# Swapping side chains in a minibinder against diaminopimelate epimerase

The target is diaminopimelate epimerase from Cyanophyceae.

Target sequence: MSARLTPRLSFHKYQGLGNDFILVDNRWQSQPCLSPEEAVALCDRRFGVGADGVIFLLPGQEGADFSMRLFNSDGSEAEMCGNGIRCLARFLQDLGIPGRDGAYQIHTLAGRIVPQ

Starting binder: QLSEAEIRAEIRRRLNEDIPQVPAKPDAPPFPPKPGYRLVDRAQRGRYRYAAFVSKRGIISYDAERV

Predicted complex (target, then binder):
Amino acid sequence: MSARLTPRLSFHKYQGLGNDFILVDNRWQSQPCLSPEEAVALCDRRFGVGADGVIFLLPGQEGADFSMRLFNSDGSEAEMCGNGIRCLARFLQDLGIPGRDGAYQIHTLAGRIVPQ
Amino acid sequence: QLSEAEIRAEIRRRLNEDIPQVPAKPDAPPFPPKPGYRLVDRAQRGRYRYAAFVSKRGIISYDAERV
């Protein structure tokens, strides 16, 4: 199965106060596996799965354990989102991935974040 | 351990919708098994068909595919 032509998307869905996100384990490559247009379609509450955004768990860079990218439901990209980073930490826990020294260091477009 | 009814309710809550039982298209392949999970539900909505799976720990995972 080609990574660029993945026929199926595996995801989890998390809800917080006022927001819901589609979380994708995207650790096989350094770029999001969905285009912004595909994320808009997936987030559509009538014709897609429905969400406020898609969060991609990516391989780490610049010394971080992992990277995060987030496409909002309108196709824009967020640099960071506090509720989103907390959902990503929960996702890592649910995937059974232990933190390094009890924490995760996450590269984001806003810099390195350690979710609390 | 969650019951089947509780799992389906959680799936609906997470997807923020009722999930009708919709027949798969005749020529669509079934979703393959997901190791460590069991299939709980299938649906099709708009341009996506999907399956919901649950692990022994109660973790819900979805597979989706454009149609």

Every structure and binding effect described here was predicted by computer, and none was measured.

## Step 1

Swapping the binder's Arg45 to Met and Asp63 to Glu gave a large predicted loss against the starting design. Arg45, in the first strand, had hydrogen-bonded to the backbone of the target's own Arg45, and Asp63, in the third strand, to target Ser10. Methionine cannot donate such a bond, and glutamate holds its charge farther out. The variant had no reliable bound position, so either swap could be responsible.

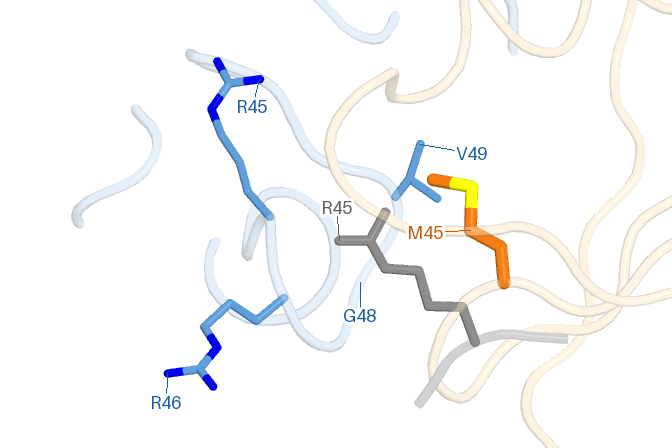
Binder Arg45 to Met near target Arg45, Gly48 and Val49, with the old side chain gray, the new one orange and target residues blue. Dashes in these pictures mark polar contacts in a single prediction; the discussion ignores those that don't recur across predictions.

## Step 2

Arg13 to Asp, in the binder's helix, and Arg45 to Tyr produced a predicted loss. Position 13 gave up its backbone hydrogen bond to target Gln15, while Tyr45 lay against target Val49 instead of bonding to the target's backbone. Binder Arg47 and Ile60 picked up contacts, apparently too little to compensate.

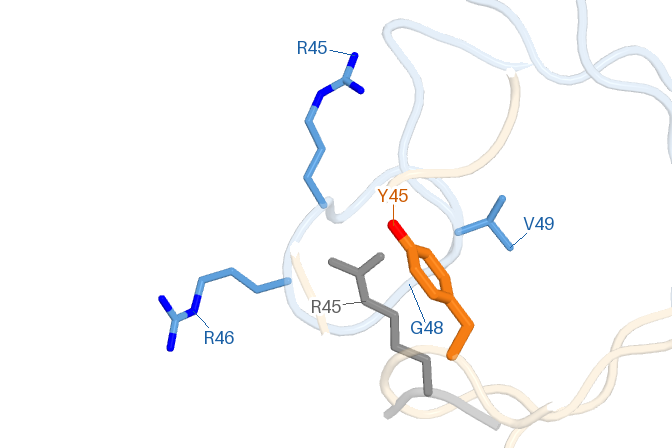
Binder Arg45 to Tyr beside target Arg45, Gly48 and Val49.

## Step 3

With Lys34 to Ser and Glu65 to Asp, the predicted loss was large. Lys34, in a loop, had only grazed target Ser10, but Glu65, in the third strand, had formed a salt bridge with target Arg8. The shorter aspartate may reach it less easily, though the complex was too uncertain to tell.

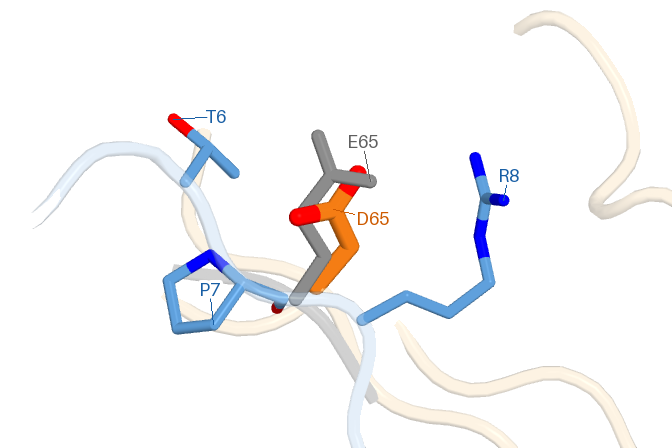
Binder Glu65 to Asp near target Thr6, Pro7 and Arg8.

## Step 4

Ile59 to Thr and Glu65 to Arg also brought a large predicted loss. Ile59, in the third strand, had rested against target Asp94, and threonine offers less surface for packing. Arginine at 65 would put a positive charge beside target Arg8. Both are plausible costs, but no dependable placement emerged to test them.

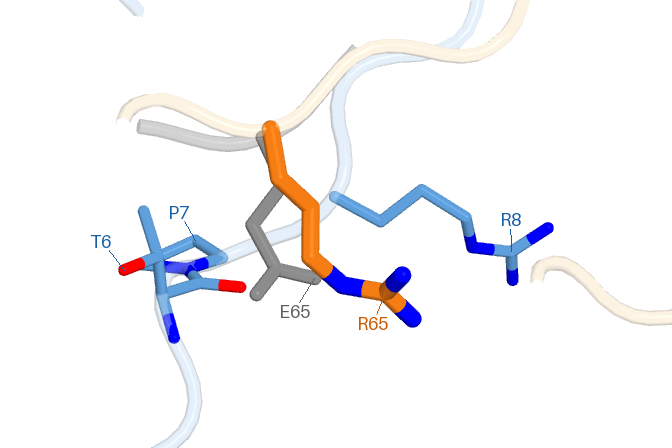
Binder Glu65 to Arg near target Pro7 and Arg8.

## Step 5

Asp63 to Gln and Ala64 to Thr led to a large predicted loss. Local contacts do little to explain it: Gln63 still bonded to target Ser10, and Thr64 kept the backbone pairing with target Leu9 and the packing on Phe11. Farther away, binder Arg45 lost its hydrogen bond. Removing a negative charge near target Arg8 may have mattered.

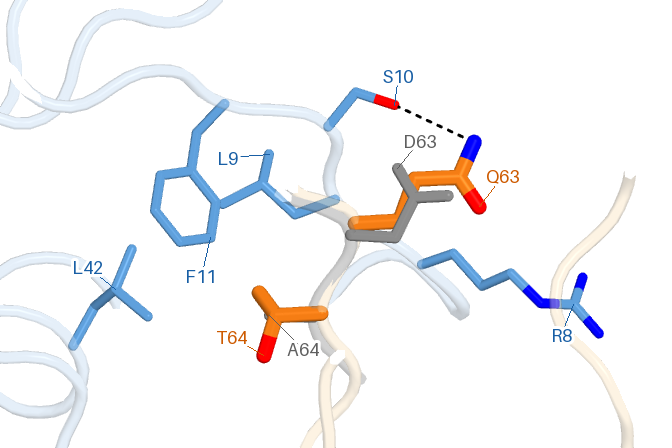
Binder Asp63 to Gln and Ala64 to Thr along target Arg8, Leu9, Ser10 and Phe11.

## Step 6

The swaps Phe31 to Met and Ser61 to Met ended in a large predicted loss. Phe31, in a loop, had leaned on target Arg8, and Ser61, in the third strand, had hydrogen-bonded to target His12. Methionine supplies neither a flat ring nor a hydroxyl, but this variant could not be placed well enough to show which mattered.

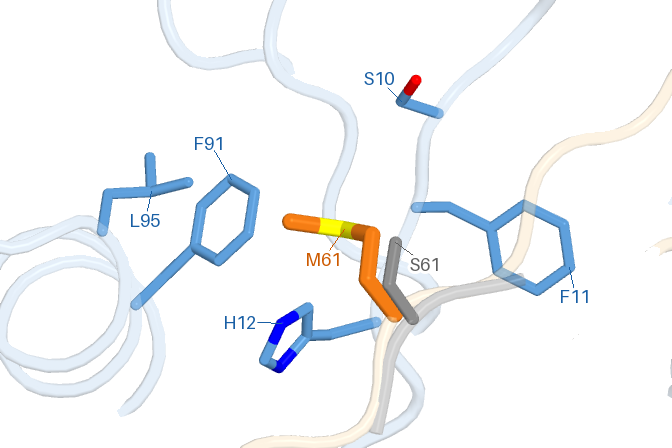
Binder Ser61 to Met near target Phe11, His12 and Leu95.

## Step 7

Arg14 to Lys and Arg57 to Glu caused a large predicted loss. From the helix, Arg14 had packed on target Lys13 and made a backbone hydrogen bond to it, whereas Lys14 held no lasting contact despite keeping the charge. Loop residue 57 lost its faint touch on target Gln93 and Asp94, where an added negative charge may be unwelcome.

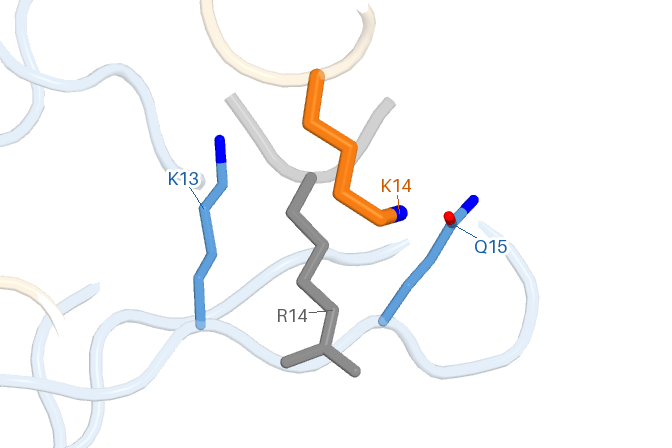
Binder Arg14 to Lys beside target Lys13 and Gln15.

## Step 8

Pairing Tyr62 to Phe with Glu65 to Arg gave a predicted loss. In the third strand, Phe62 preserved both the backbone pairing and the packing with target Phe11. Arg65 touched target Thr6 but turned the salt bridge with Arg8 into a meeting of like charges. That seems the likelier cost, even though binder Asp63 took over the bridge.

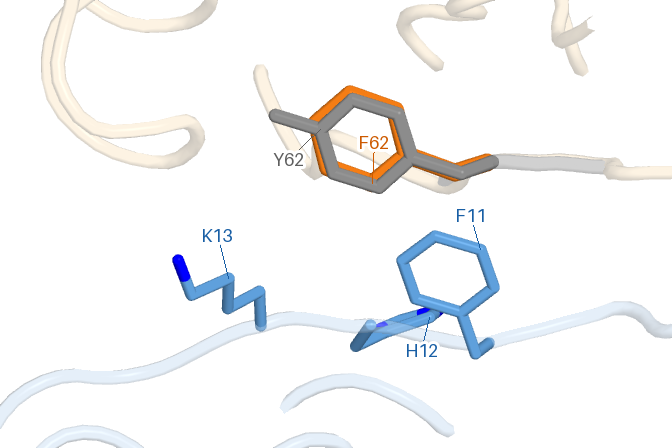
Binder Tyr62 to Phe against target Phe11, His12 and Lys13.

## Step 9

After Arg13 to Lys and Asp63 to Ser came a large predicted loss. Lys13 did not maintain the backbone bond to target Gln15, and Ser63, perhaps too short, lost the bond to target Ser10. The starting design was still the best design so far.

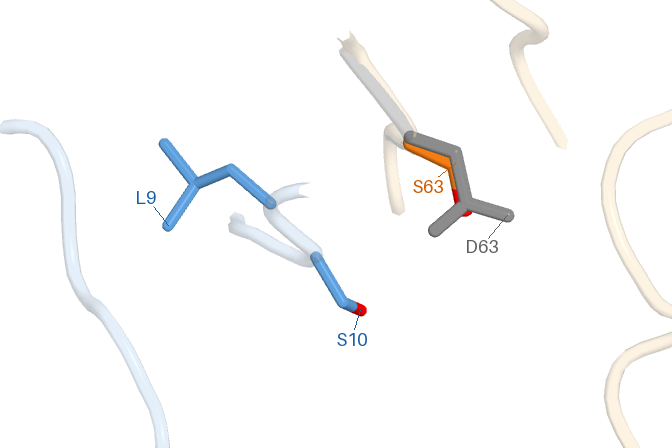
Binder Asp63 to Ser beside target Leu9 and Ser10.

## Step 10

Leu15 to Met and Asp41 to Glu gave a predicted gain, and both were carried forward. Leu15, in the helix, had only brushed target Lys13 and Val49. The longer, more flexible methionine settled against target Phe11 and Val49, and binder Arg57 gained a bond to the backbone of target Asp94. Position 41, in the first strand, had no persistent contact either way, so Met15 is the likelier contributor.

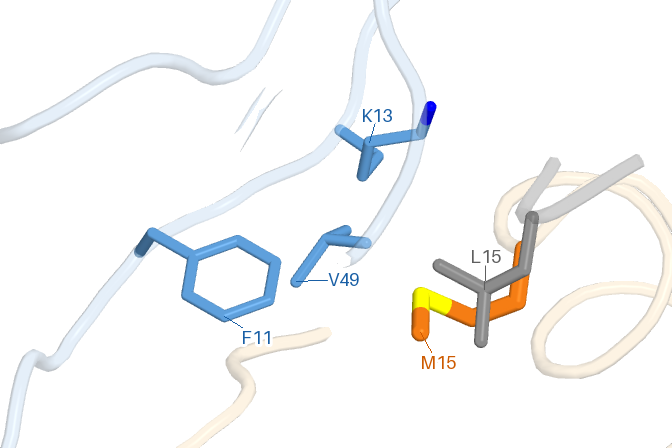
Binder Leu15 to Met among target Phe11, Lys13 and Val49.

## Step 11

Against this new best design, Pro32 to Phe and Tyr48 to Trp registered a predicted loss. Pro32, in a loop, had packed on target Arg8, which phenylalanine scarcely reached. In the second strand, Trp48 covered target Leu42 and Gly48 as tyrosine had, so the larger ring found no new partner.

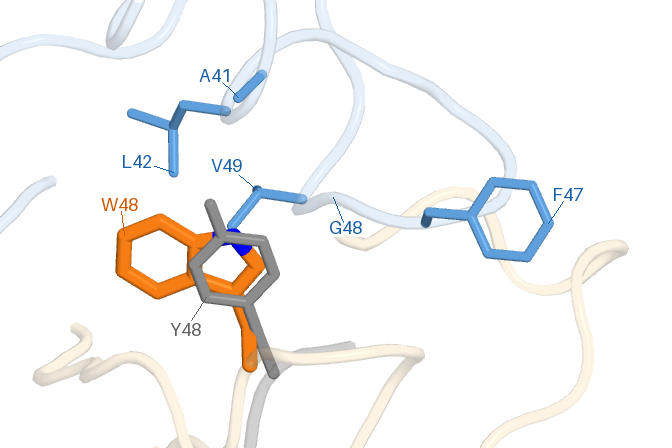
Binder Tyr48 to Trp near target Leu42, Phe47 and Gly48.

## Step 12

Tyr48 to His and Arg57 to Lys yielded a predicted loss. The smaller, more polar histidine only skimmed target Leu42 and Gly48, and Lys57 dropped the bond to the backbone of target Asp94. New hydrogen bonds from binder Asn16 apparently could not offset this.

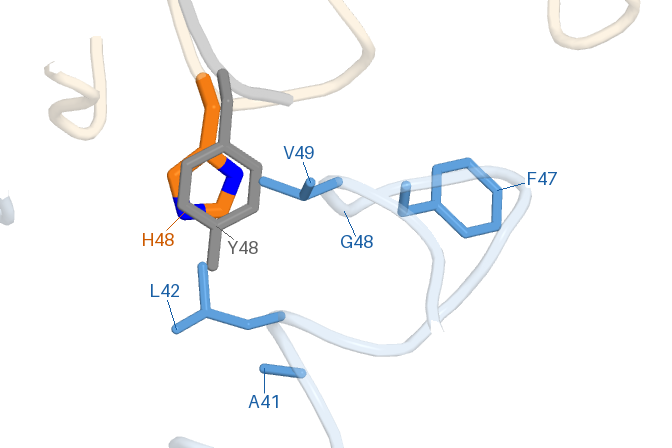
Binder Tyr48 to His near target Leu42, Phe47 and Gly48.

## Step 13

Pro20 to Asp and Glu65 to Ile left predicted binding essentially unchanged, and neither was kept. The binder's loop position 20 had no regular target contact before or after. In the best design so far, Glu65 made only glancing contact with target Arg8, so there was no salt bridge to lose, and isoleucine packed against that residue instead.

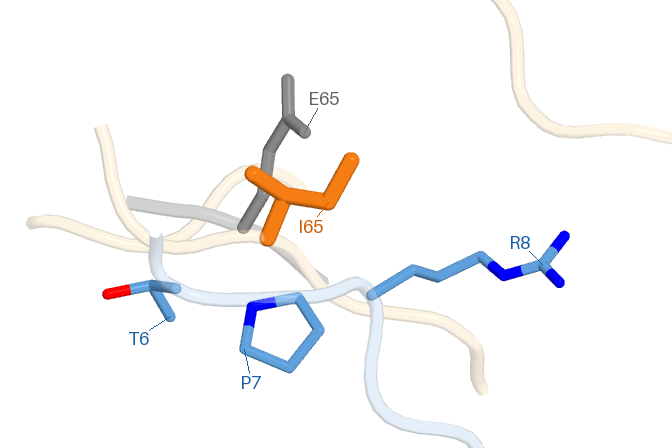
Binder Glu65 to Ile beside target Thr6, Pro7 and Arg8.

## Step 14

Glu17 to Ser and Tyr62 to Trp delivered a predicted gain, and both joined the best design so far. Trp62 kept the backbone pairing with target Phe11 while its broader ring system extended the packing to His12 and Lys13. Binder Met15 and Tyr50 also gained contacts. Loop position 17 had no stable target contact, which points toward tryptophan without isolating it.

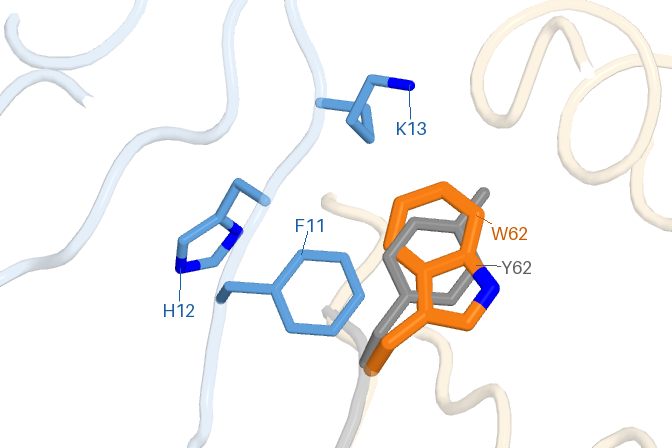
Binder Tyr62 to Trp against target Phe11, His12 and Lys13.

## Step 15

Arg14 to Leu together with Arg47 to Lys resulted in a predicted loss. Leu14 still contacted target Lys13. Lys47, in a loop, retained its backbone pairing with target Phe47 but no longer packed on it, and binder Tyr50 lost its contacts with target Phe11, Gly48 and Val49. The cost may therefore have been spread across the interface.

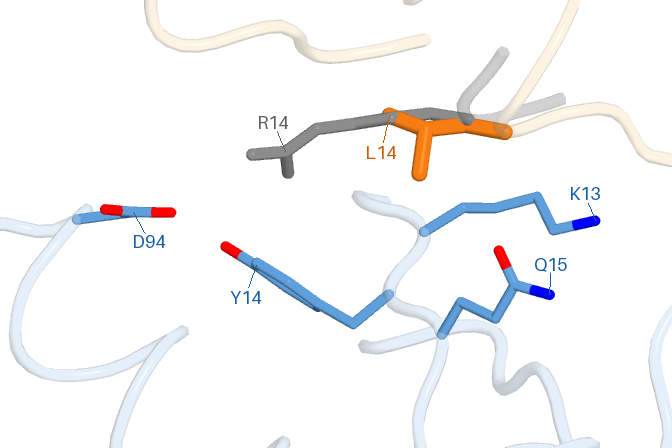
Binder Arg14 to Leu near target Lys13, Tyr14 and Asp94.

## Step 16

Tyr50 to Leu and Glu65 to Ile produced a predicted gain, and both were retained. Leu50, in the second strand, kept the packing on target Phe11 but gave up Val49 and a bond to the backbone of Gly48. Ile65 packed on target Arg8, while the salt bridge passed from Glu65 to binder Asp63. Leucine may simply fit this hydrophobic spot better, although the contacts do not make the gain obvious.

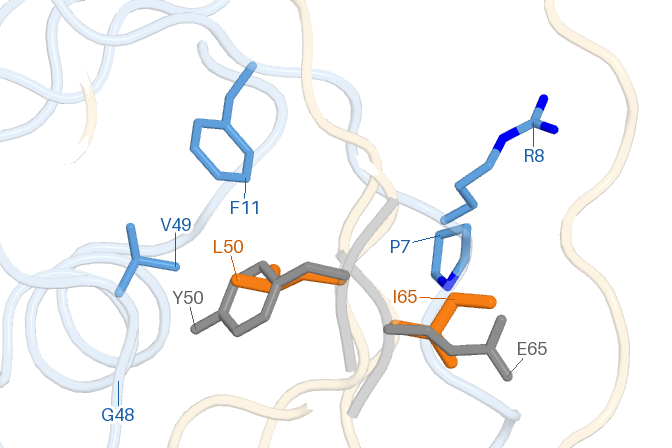
Binder Tyr50 to Leu and Glu65 to Ile with target Arg8, Phe11 and Val49.

## Step 17

Arg14 to Trp and Asp63 to Tyr brought a large predicted loss, and neither was kept. Arg14 had by now formed a salt bridge with target Asp94, and Asp63 engaged target Arg8 and Ser10. Bulky neutral rings can make neither salt bridge, a plausible reason why no trustworthy bound arrangement was found.

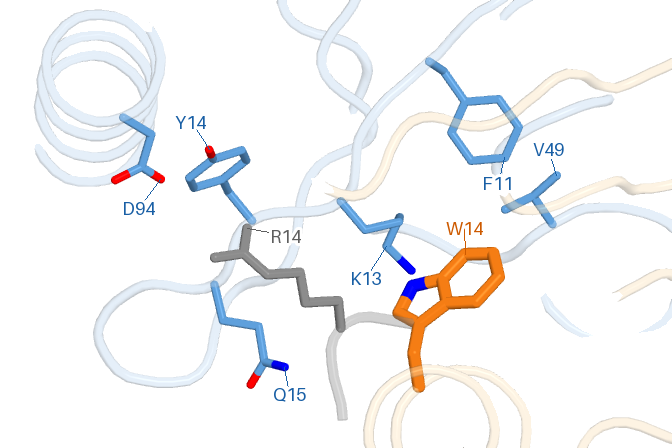
Binder Arg14 to Trp, laid onto the earlier design's pose, near target Lys13, Tyr14 and Asp94.

## What this target wants from a binder

The best design overall came from step 16 and showed a large predicted gain over the start, with a confidently modelled interface. It carried Met15, Ser17, Glu41, Leu50, Trp62 and Ile65.

Final binder: QLSEAEIRAEIRRRMNSDIPQVPAKPDAPPFPPKPGYRLVERAQRGRYRLAAFVSKRGIISWDAIRV

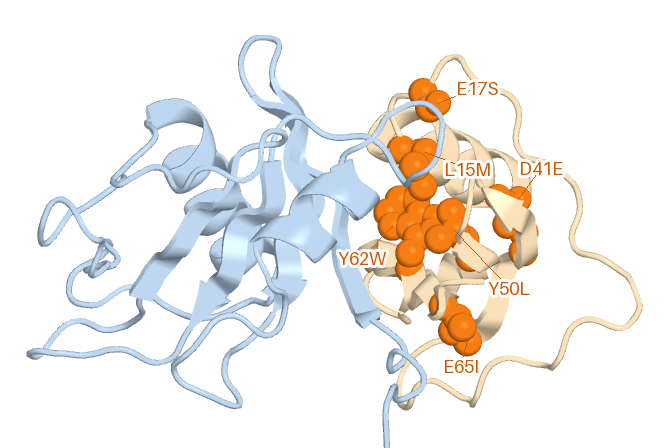
The final complex, with the target pale blue, the binder pale orange and side chains that differ from the start as orange spheres.

The predictions favor a binder strand laid along the target's Leu9 to His12, held by backbone hydrogen bonds from binder positions 60, 62 and 64. Around target Phe11 and Val49 they favor hydrophobic side chains: a broad aromatic at 62, leucine at 50, flexible methionine at 15 and the small alanine at 64. Binder Tyr48 covers target Leu42 and Gly48, and Ile59 rests on target Asp94 and Leu95.

Charged groups complete the modelled interface. Binder Asp63 serves target Arg8 and Ser10, while Pro32 and Ile65 pack on that same arginine. Binder Arg14 pairs with target Asp94, Arg45 and Arg57 bond to the target's backbone, and Arg13 and Arg47 add bonds through their own backbones.

Because swaps came in pairs, the cautions are inferences. The predictions argue against replacing binder Asp63, placing a positive charge at 65, shrinking the ring at 48, or exchanging these interface arginines, even for lysine.